The target was a eukaryotic BolA-like protein, with this sequence: MATKGPIYEAIERKLTEKLTPTKLEIVDESHLHAGHAAMKGLDRKQETHFKVMVESAAFANVPMIKRHRLIYEILDDEIKAGVHALSISAKPPDPGT

The starting design was a 63-residue minibinder: PPKLNVSLATKRRLVRRFKRMIDAGGVSAEEILRELAEEAGAVHMPPTEFVMSLFDLVEEVEQ

The two are predicted to dock like this:
Amino acid sequence: MATKGPIYEAIERKLTEKLTPTKLEIVDESHLHAGHAAMKGLDRKQETHFKVMVESAAFANVPMIKRHRLIYEILDDEIKAGVHALSISAKPPDPGT
Amino acid sequence: PPKLNVSLATKRRLVRRFKRMIDAGGVSAEEILRELAEEAGAVHMPPTEFVMSLFDLVEEVEQ
């Protein structure tokens, strides 16, 4: 069941507010990293591993390293709340045709 | 974030590797970060704190 948790919702809200993205995809990948045997009987899902794809004009003429830094800074609270890993794809929008 | 206590040569090597990870568009951060933490002597640092130290290190090395 693809229930969005509170950390997912905060990531979506903060990236939308700060970056006004033209594309935003957020995937909770915690299940790919949970040892199923070690996590049996625990419903703390965990929202520990996210993949985030963001397209935003805010990244135009911004070096890749600073795009990633900005996203880490925006999501500081979520990272401190227990996000262990954050995979980021950050691009400016296509320039148009 | 804490400063990394390593030589300038190690700082430059860490920056080069970290930038390659970033430019690769999100290759598994956990594996690469663990390798960088081993090189930096920072394997006990929380991963997200270490990442922030790496961002600061890039600025330190490159201005």

The site centred on a helical stretch of the target carrying Met64, Ile65, His68, Arg69 and Tyr72, and extended past Ile79 to a loop (Val83, His84) and a strand (Ala85, Leu86). The binder approached it mainly with its first and third helices. All structures and binding effects described here were inferred by computation, and none was observed experimentally. Each design was compared with the parent, the best design up to that point.

The first replacement, F55K, was predicted to weaken binding severely. Phe55, on the binder's third helix, had rested against the target's Ile65, His68, Arg69 and Tyr72. With lysine, no reliable binding arrangement emerged. A positive charge was probably unwelcome in this partly nonpolar patch beside Arg69.

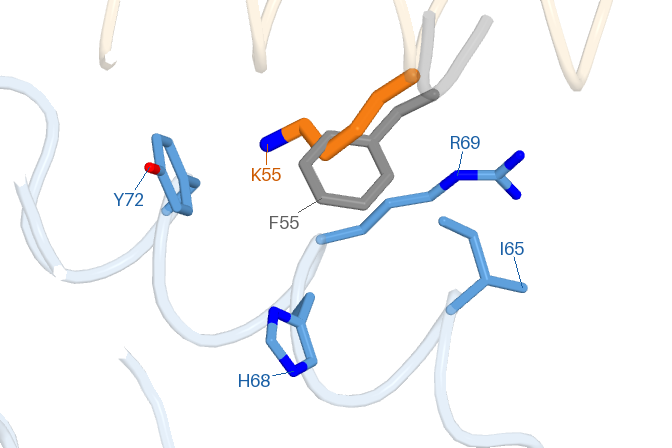
F55K beside the target's Ile65, His68, Arg69 and Tyr72, with the old side chain in gray, the new one in orange and target residues in blue. Here and below, any dashes link polar atoms that lie close in one sampled model; the description keeps to bonds found in a majority of the models.

Pairing F18K with F55M was expected to reduce affinity. On the binder's first helix, Lys18 lost the contact Phe18 had made with the target's Ile65. Met55 kept the partners of Phe55 and added a backbone hydrogen bond to Arg69. The binder moved, bringing its Pro47 against the target's His84 and Ala85 and its Thr48 against Tyr72. The loss could not be assigned to either replacement from this design alone.

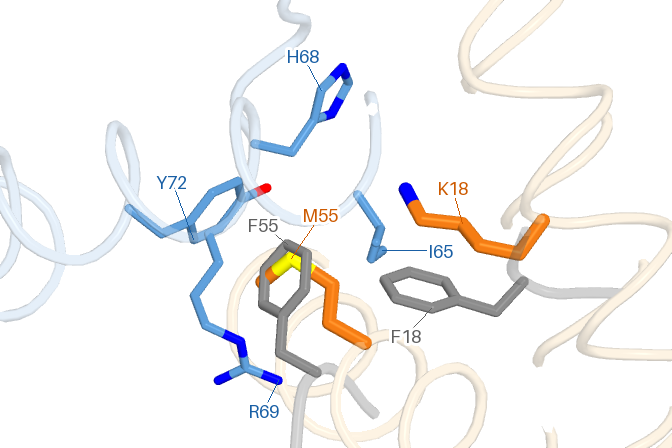
F18K and F55M, with the target's Ile65, His68, Arg69 and Tyr72.

With D23N, predicted affinity stayed about level. Asp23, on the binder's first helix, only grazed the target's Met64, and asparagine did likewise. The charge at this peripheral position seemed to matter little.

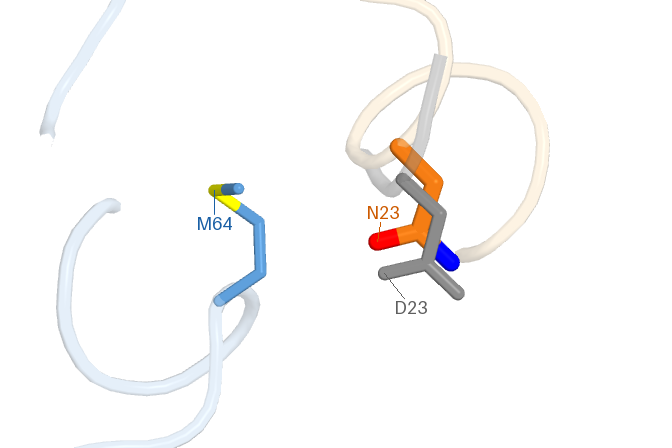
D23N near the target's Met64.

L8K was predicted to be harmless. Neither leucine nor lysine at this first-helix position made a lasting contact with the target, so the new charge had no obvious partner to attract or repel.

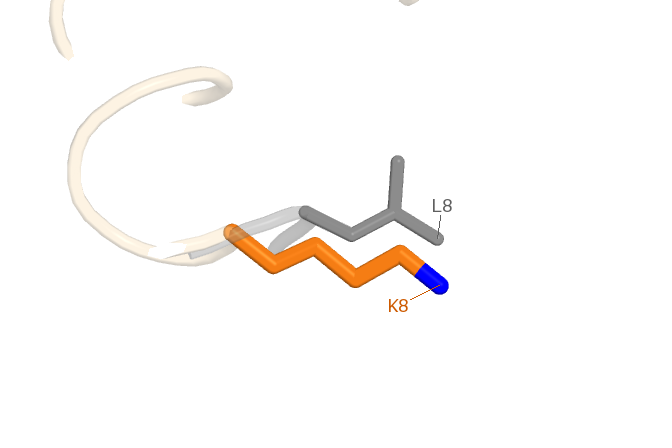
L8K, with no target residue close enough to be drawn.

Predicted affinity fell with F18L. The binder's Leu18 still touched the target's Ile65, so no partner had been lost. Leucine is smaller than phenylalanine and lacks its flat ring, and it may have covered the isoleucine less fully or supported the binder's own helices less well.

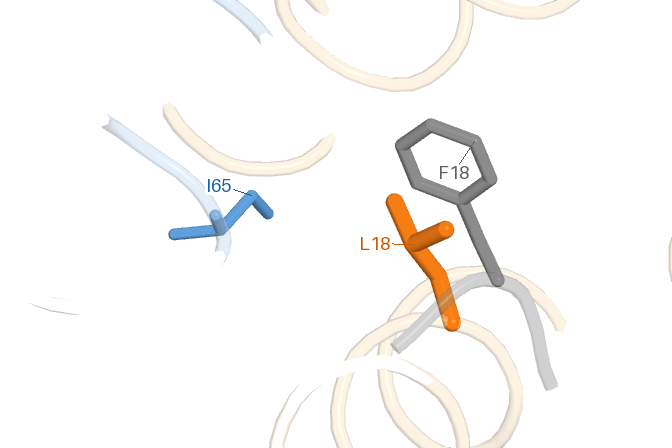
F18L against the target's Ile65.

E30L left expected affinity essentially unchanged. Glu30, on the binder's second helix, had formed a hydrogen bond to the target's His49, whereas leucine lay against His84. Exchanging a polar contact for a nonpolar one appeared to be an even trade.

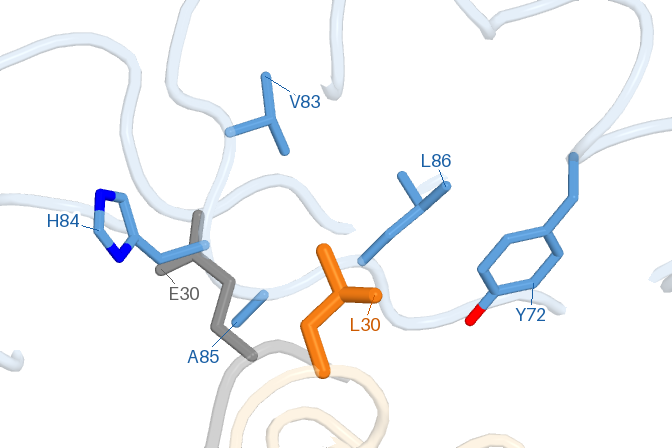
E30L with the target's Tyr72, Val83, His84, Ala85 and Leu86, the old binder overlaid on the new pose.

I22D made little difference to predicted binding. Ile22, on the binder's first helix, had nestled among the target's Met64, Ile65 and His68. Aspartate kept only Met64, hydrogen bonding to its backbone, and the binder repositioned. Its Met21 reached Met64, and its Pro46 and Pro47 reached His84. Meanwhile its Phe55 and Val58 left Ile65, and its Asp56 lost a salt bridge with Arg69. The gains may have offset the losses, so an unchanged outcome concealed a changed interface.

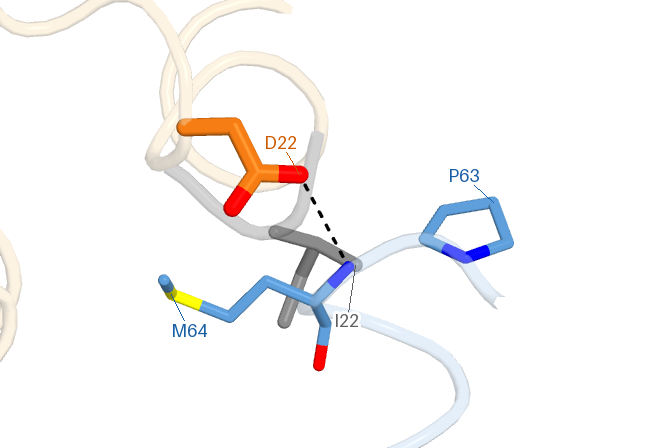
I22D with the target's Pro63 and Met64, the old binder overlaid on the new pose.

Together, F18L and E30I were predicted to weaken binding. The binder's Leu18 remained on the target's Ile65, while Ile30 exchanged the His49 hydrogen bond for contact with His84. Since F18L had been unfavorable alone, it was the likelier cause.

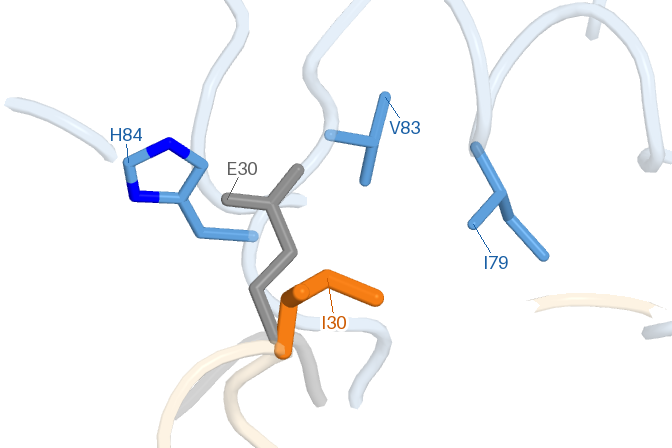
E30I with the target's Ile79, Val83 and His84, the old binder overlaid on the new pose.

For E30V, the prediction was no appreciable change in affinity. Like leucine, valine gave up the bond to the target's His49 and settled against His84. Binder position 30 thus seemed to accept either an acid or a nonpolar side chain.

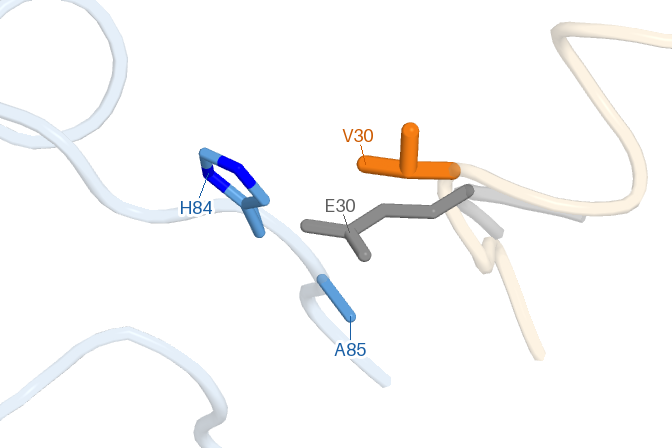
E30V with the target's His84 and Ala85, the old binder overlaid on the new pose.

F18K on its own was predicted to be very harmful. The binder's Phe18 had covered the target's Ile65, and with lysine the complex could not be modelled with confidence. Together with F18L, this suggested a need for a large nonpolar side chain. Why the same lysine had cost less alongside F55M was unclear, though that design had bound in an altered position in the model.

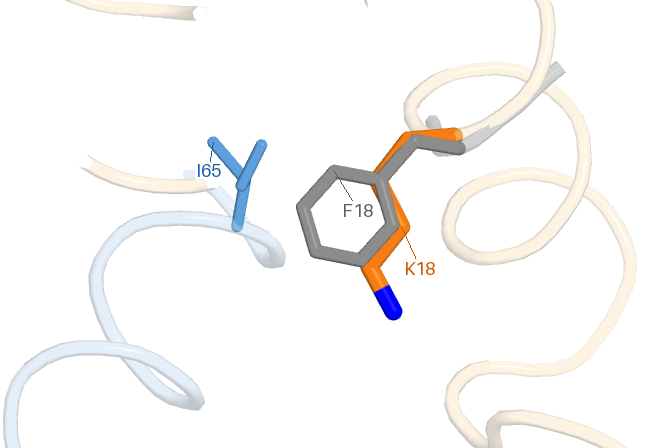
F18K near the target's Ile65.

T48H was expected to enhance affinity. Thr48, early in the binder's third helix, had touched the target's Ile79. Histidine kept that contact and also reached Lys80, so the larger side chain probably helped by covering more of this end of the site. This design became the parent.

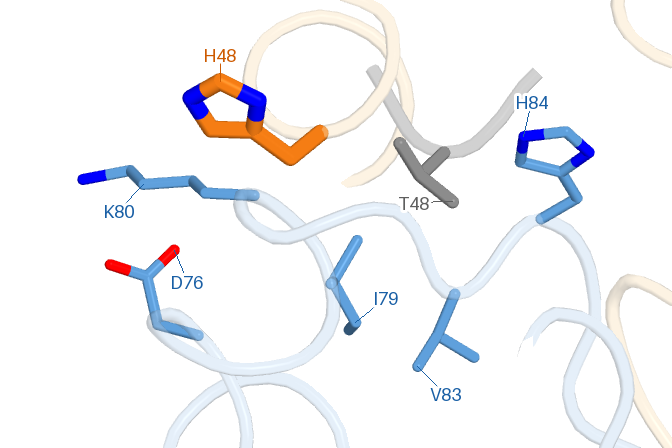
T48H among the target's Asp76, Ile79, Lys80, Val83 and His84.

Predicted affinity held steady with E59D. Glu59, late in the binder's third helix, had formed a salt bridge with the target's Arg69, and the shorter aspartate paired with both Arg69 and Lys66. Either acid appeared to suit this basic patch, and the parent kept its glutamate.

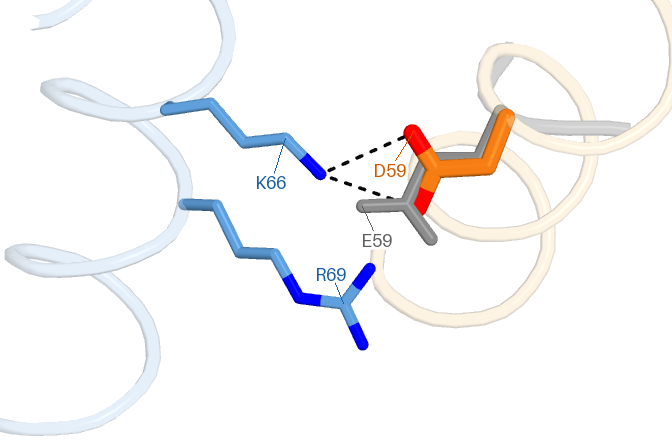
E59D with the target's Lys66 and Arg69.

The next design combined V27P with H48T, a return to threonine, and was predicted to strengthen binding. Val27, in a binder loop, had lain against the target's Tyr72 and shared a backbone hydrogen bond with Leu86. Proline, which has no backbone NH to donate, made no persistent target contact. The binder settled differently, and its Glu30 lost a hydrogen bond that it had made to His84 in the parent. Thr48 now sat among the target's Tyr72, Ile79, Val83, His84 and Ala85, hydrogen bonding to the backbone of Val83 and His84, with a backbone-to-backbone bond to His84 as well. The binder's Pro47 gained His84, and its Met52 gained Tyr72 and Ile79.

Threonine had been present at the start without this network, so releasing the loop plausibly let the third helix seat more closely. Proline was never tested alone on this parent, however, and both replacements were carried forward as the new parent.

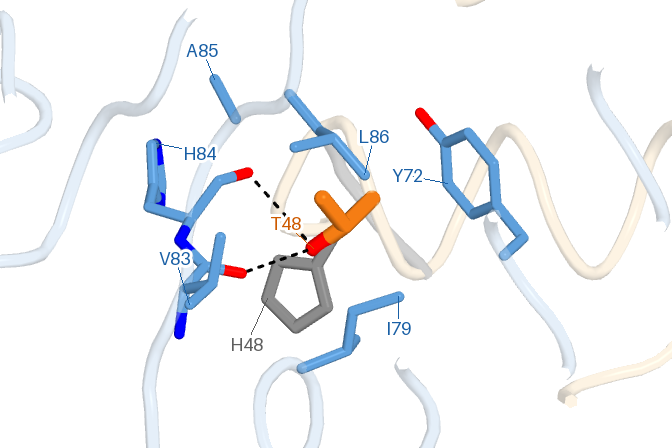
H48T with the target's Tyr72, Ile79, Val83, His84, Ala85 and Leu86, the old binder overlaid on the new pose.

On this parent, D23N was again predicted to be harmless. Both aspartate and asparagine merely brushed the target's Met64, so the binder's new seating had not given position 23 a larger role.

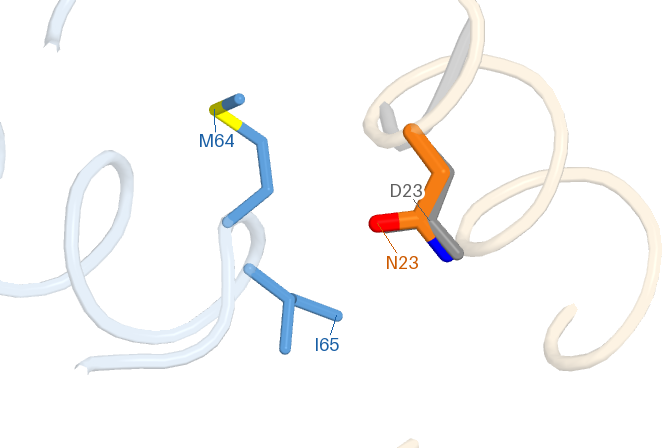
D23N near the target's Met64 and Ile65.

With V51I and F55Y together, predicted affinity fell sharply. On the binder's third helix, Ile51 still touched the target's Tyr72, and Tyr55 kept the packing partners of Phe55 but lost the parent's backbone hydrogen bond to Arg69. The binder slid, and its Glu30 returned to His84. Its Pro47 left His84, while Thr48 lost Tyr72 and the bond to Val83. Added bulk may have unseated the helix, although neither replacement was isolated.

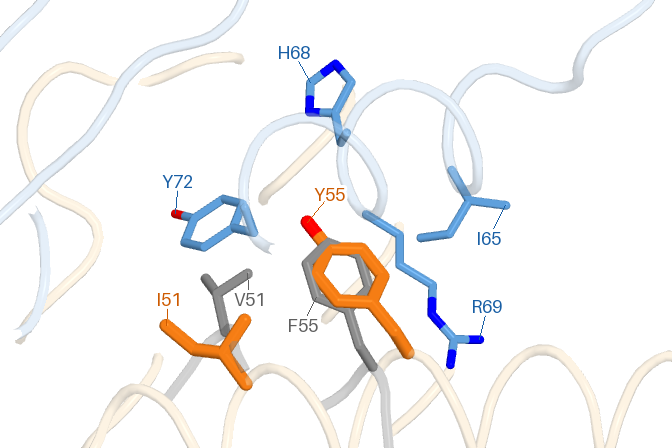
V51I and F55Y, with the target's Ile65, His68, Arg69 and Tyr72.

I22N with V51M was expected to reduce affinity greatly. The binder's Asn22 lost the target's Met64, stayed on Ile65 and hydrogen bonded to His68. Met51 remained on Tyr72, but neighboring Met52 came away from Ile79. Both designs that enlarged Val51 had now fared badly, which hinted at limited room there, but each carried a second replacement that could have been responsible.

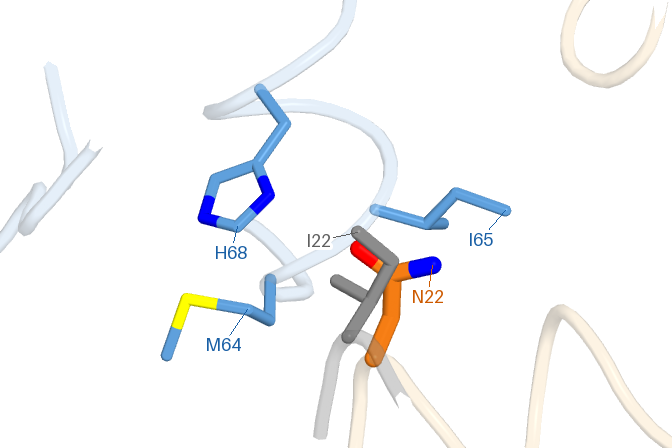
I22N with the target's Met64, Ile65 and His68.

E49I was predicted to be helpful. Glu49, on the binder's third helix, had made no stable target contact, and isoleucine only skimmed the target's Ile79. So faint a contact did not explain the gain well. Removing a negative charge near the target's acidic Asp76 might have contributed. The replacement was kept, and this design became the parent.

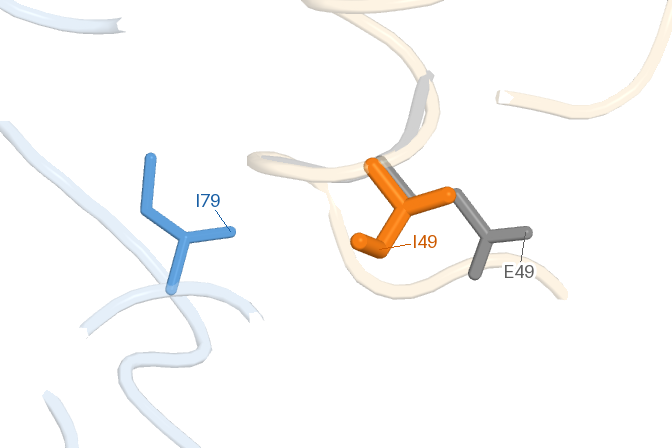
E49I near the target's Ile79.

F55W was predicted to weaken binding substantially. The binder's Trp55 kept the target's Ile65, His68 and Arg69 but lost Tyr72 and the backbone hydrogen bond to Arg69, while its Val58 parted from Ile65. The double ring was probably too large for the space that phenylalanine had occupied.

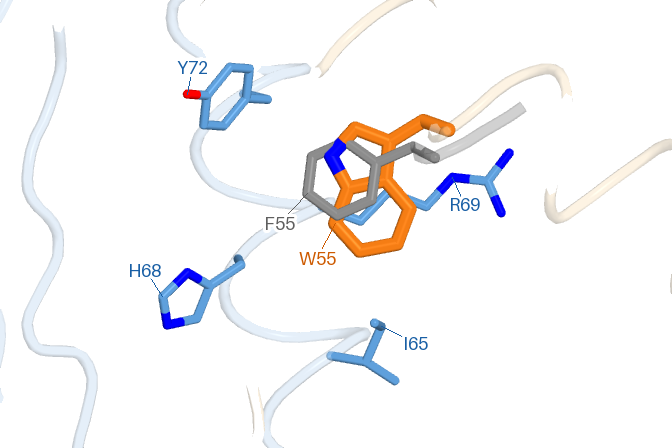
F55W with the target's Ile65, His68, Arg69 and Tyr72.

F55Q left predicted affinity about where it had been. The binder's Gln55 touched only the target's Arg69 and Tyr72, without the backbone hydrogen bond, and its Lys19 and Val58 both lost Ile65. The thinner contacts did not explain this tolerance. Across the variants, position 55 seemed to accept a neutral side chain of moderate size more readily than a positive or oversized one. The parent kept Phe55.

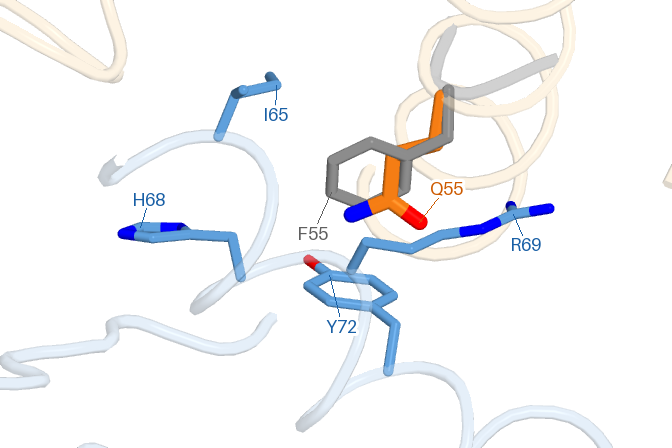
F55Q with the target's Ile65, His68, Arg69 and Tyr72.

The best design overall was the one made by E49I. It differed from the start by V27P and E49I, was predicted to bind far more strongly, and had a confidently modelled interface.

Its sequence was: PPKLNVSLATKRRLVRRFKRMIDAGGPSAEEILRELAEEAGAVHMPPTIFVMSLFDLVEEVEQ

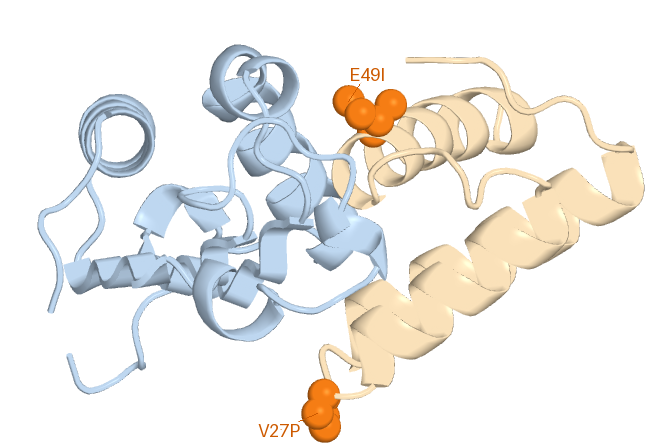
The final complex, with the target in pale blue, the binder in pale orange and side chains that differ from the start as orange spheres.

For this target, the predictions favored nonpolar cover over Met64, Ile65 and His68, supplied mainly by the binder's Phe18 and Ile22, with Lys19 and Val58 also touching Ile65. Position 18 did best with its aromatic ring, while position 22 tolerated aspartate through a rearrangement. In the middle of the site, the binder's Phe55 spanned Ile65, His68, Arg69 and Tyr72, and glutamine was an acceptable substitute. The binder's Val51 and Met52 covered Tyr72, and its acidic Asp56 and Glu59 paired with Arg69.

At the other end, the predictions favored Thr48, small and able to hydrogen bond, seated against the backbone of the target's Val83 and His84. It was flanked by the binder's Pro46 and Pro47 and accompanied by proline at 27 and isoleucine at 49. Binder positions 8, 23 and 30 were tolerant of the single replacements tried. The changes to avoid, according to the predictions, were lysine at 18 or 55, leucine at 18 and tryptophan at 55. Tyrosine at 55, asparagine at 22 and larger residues at 51 were also suspect, though they had been tested only in pairs.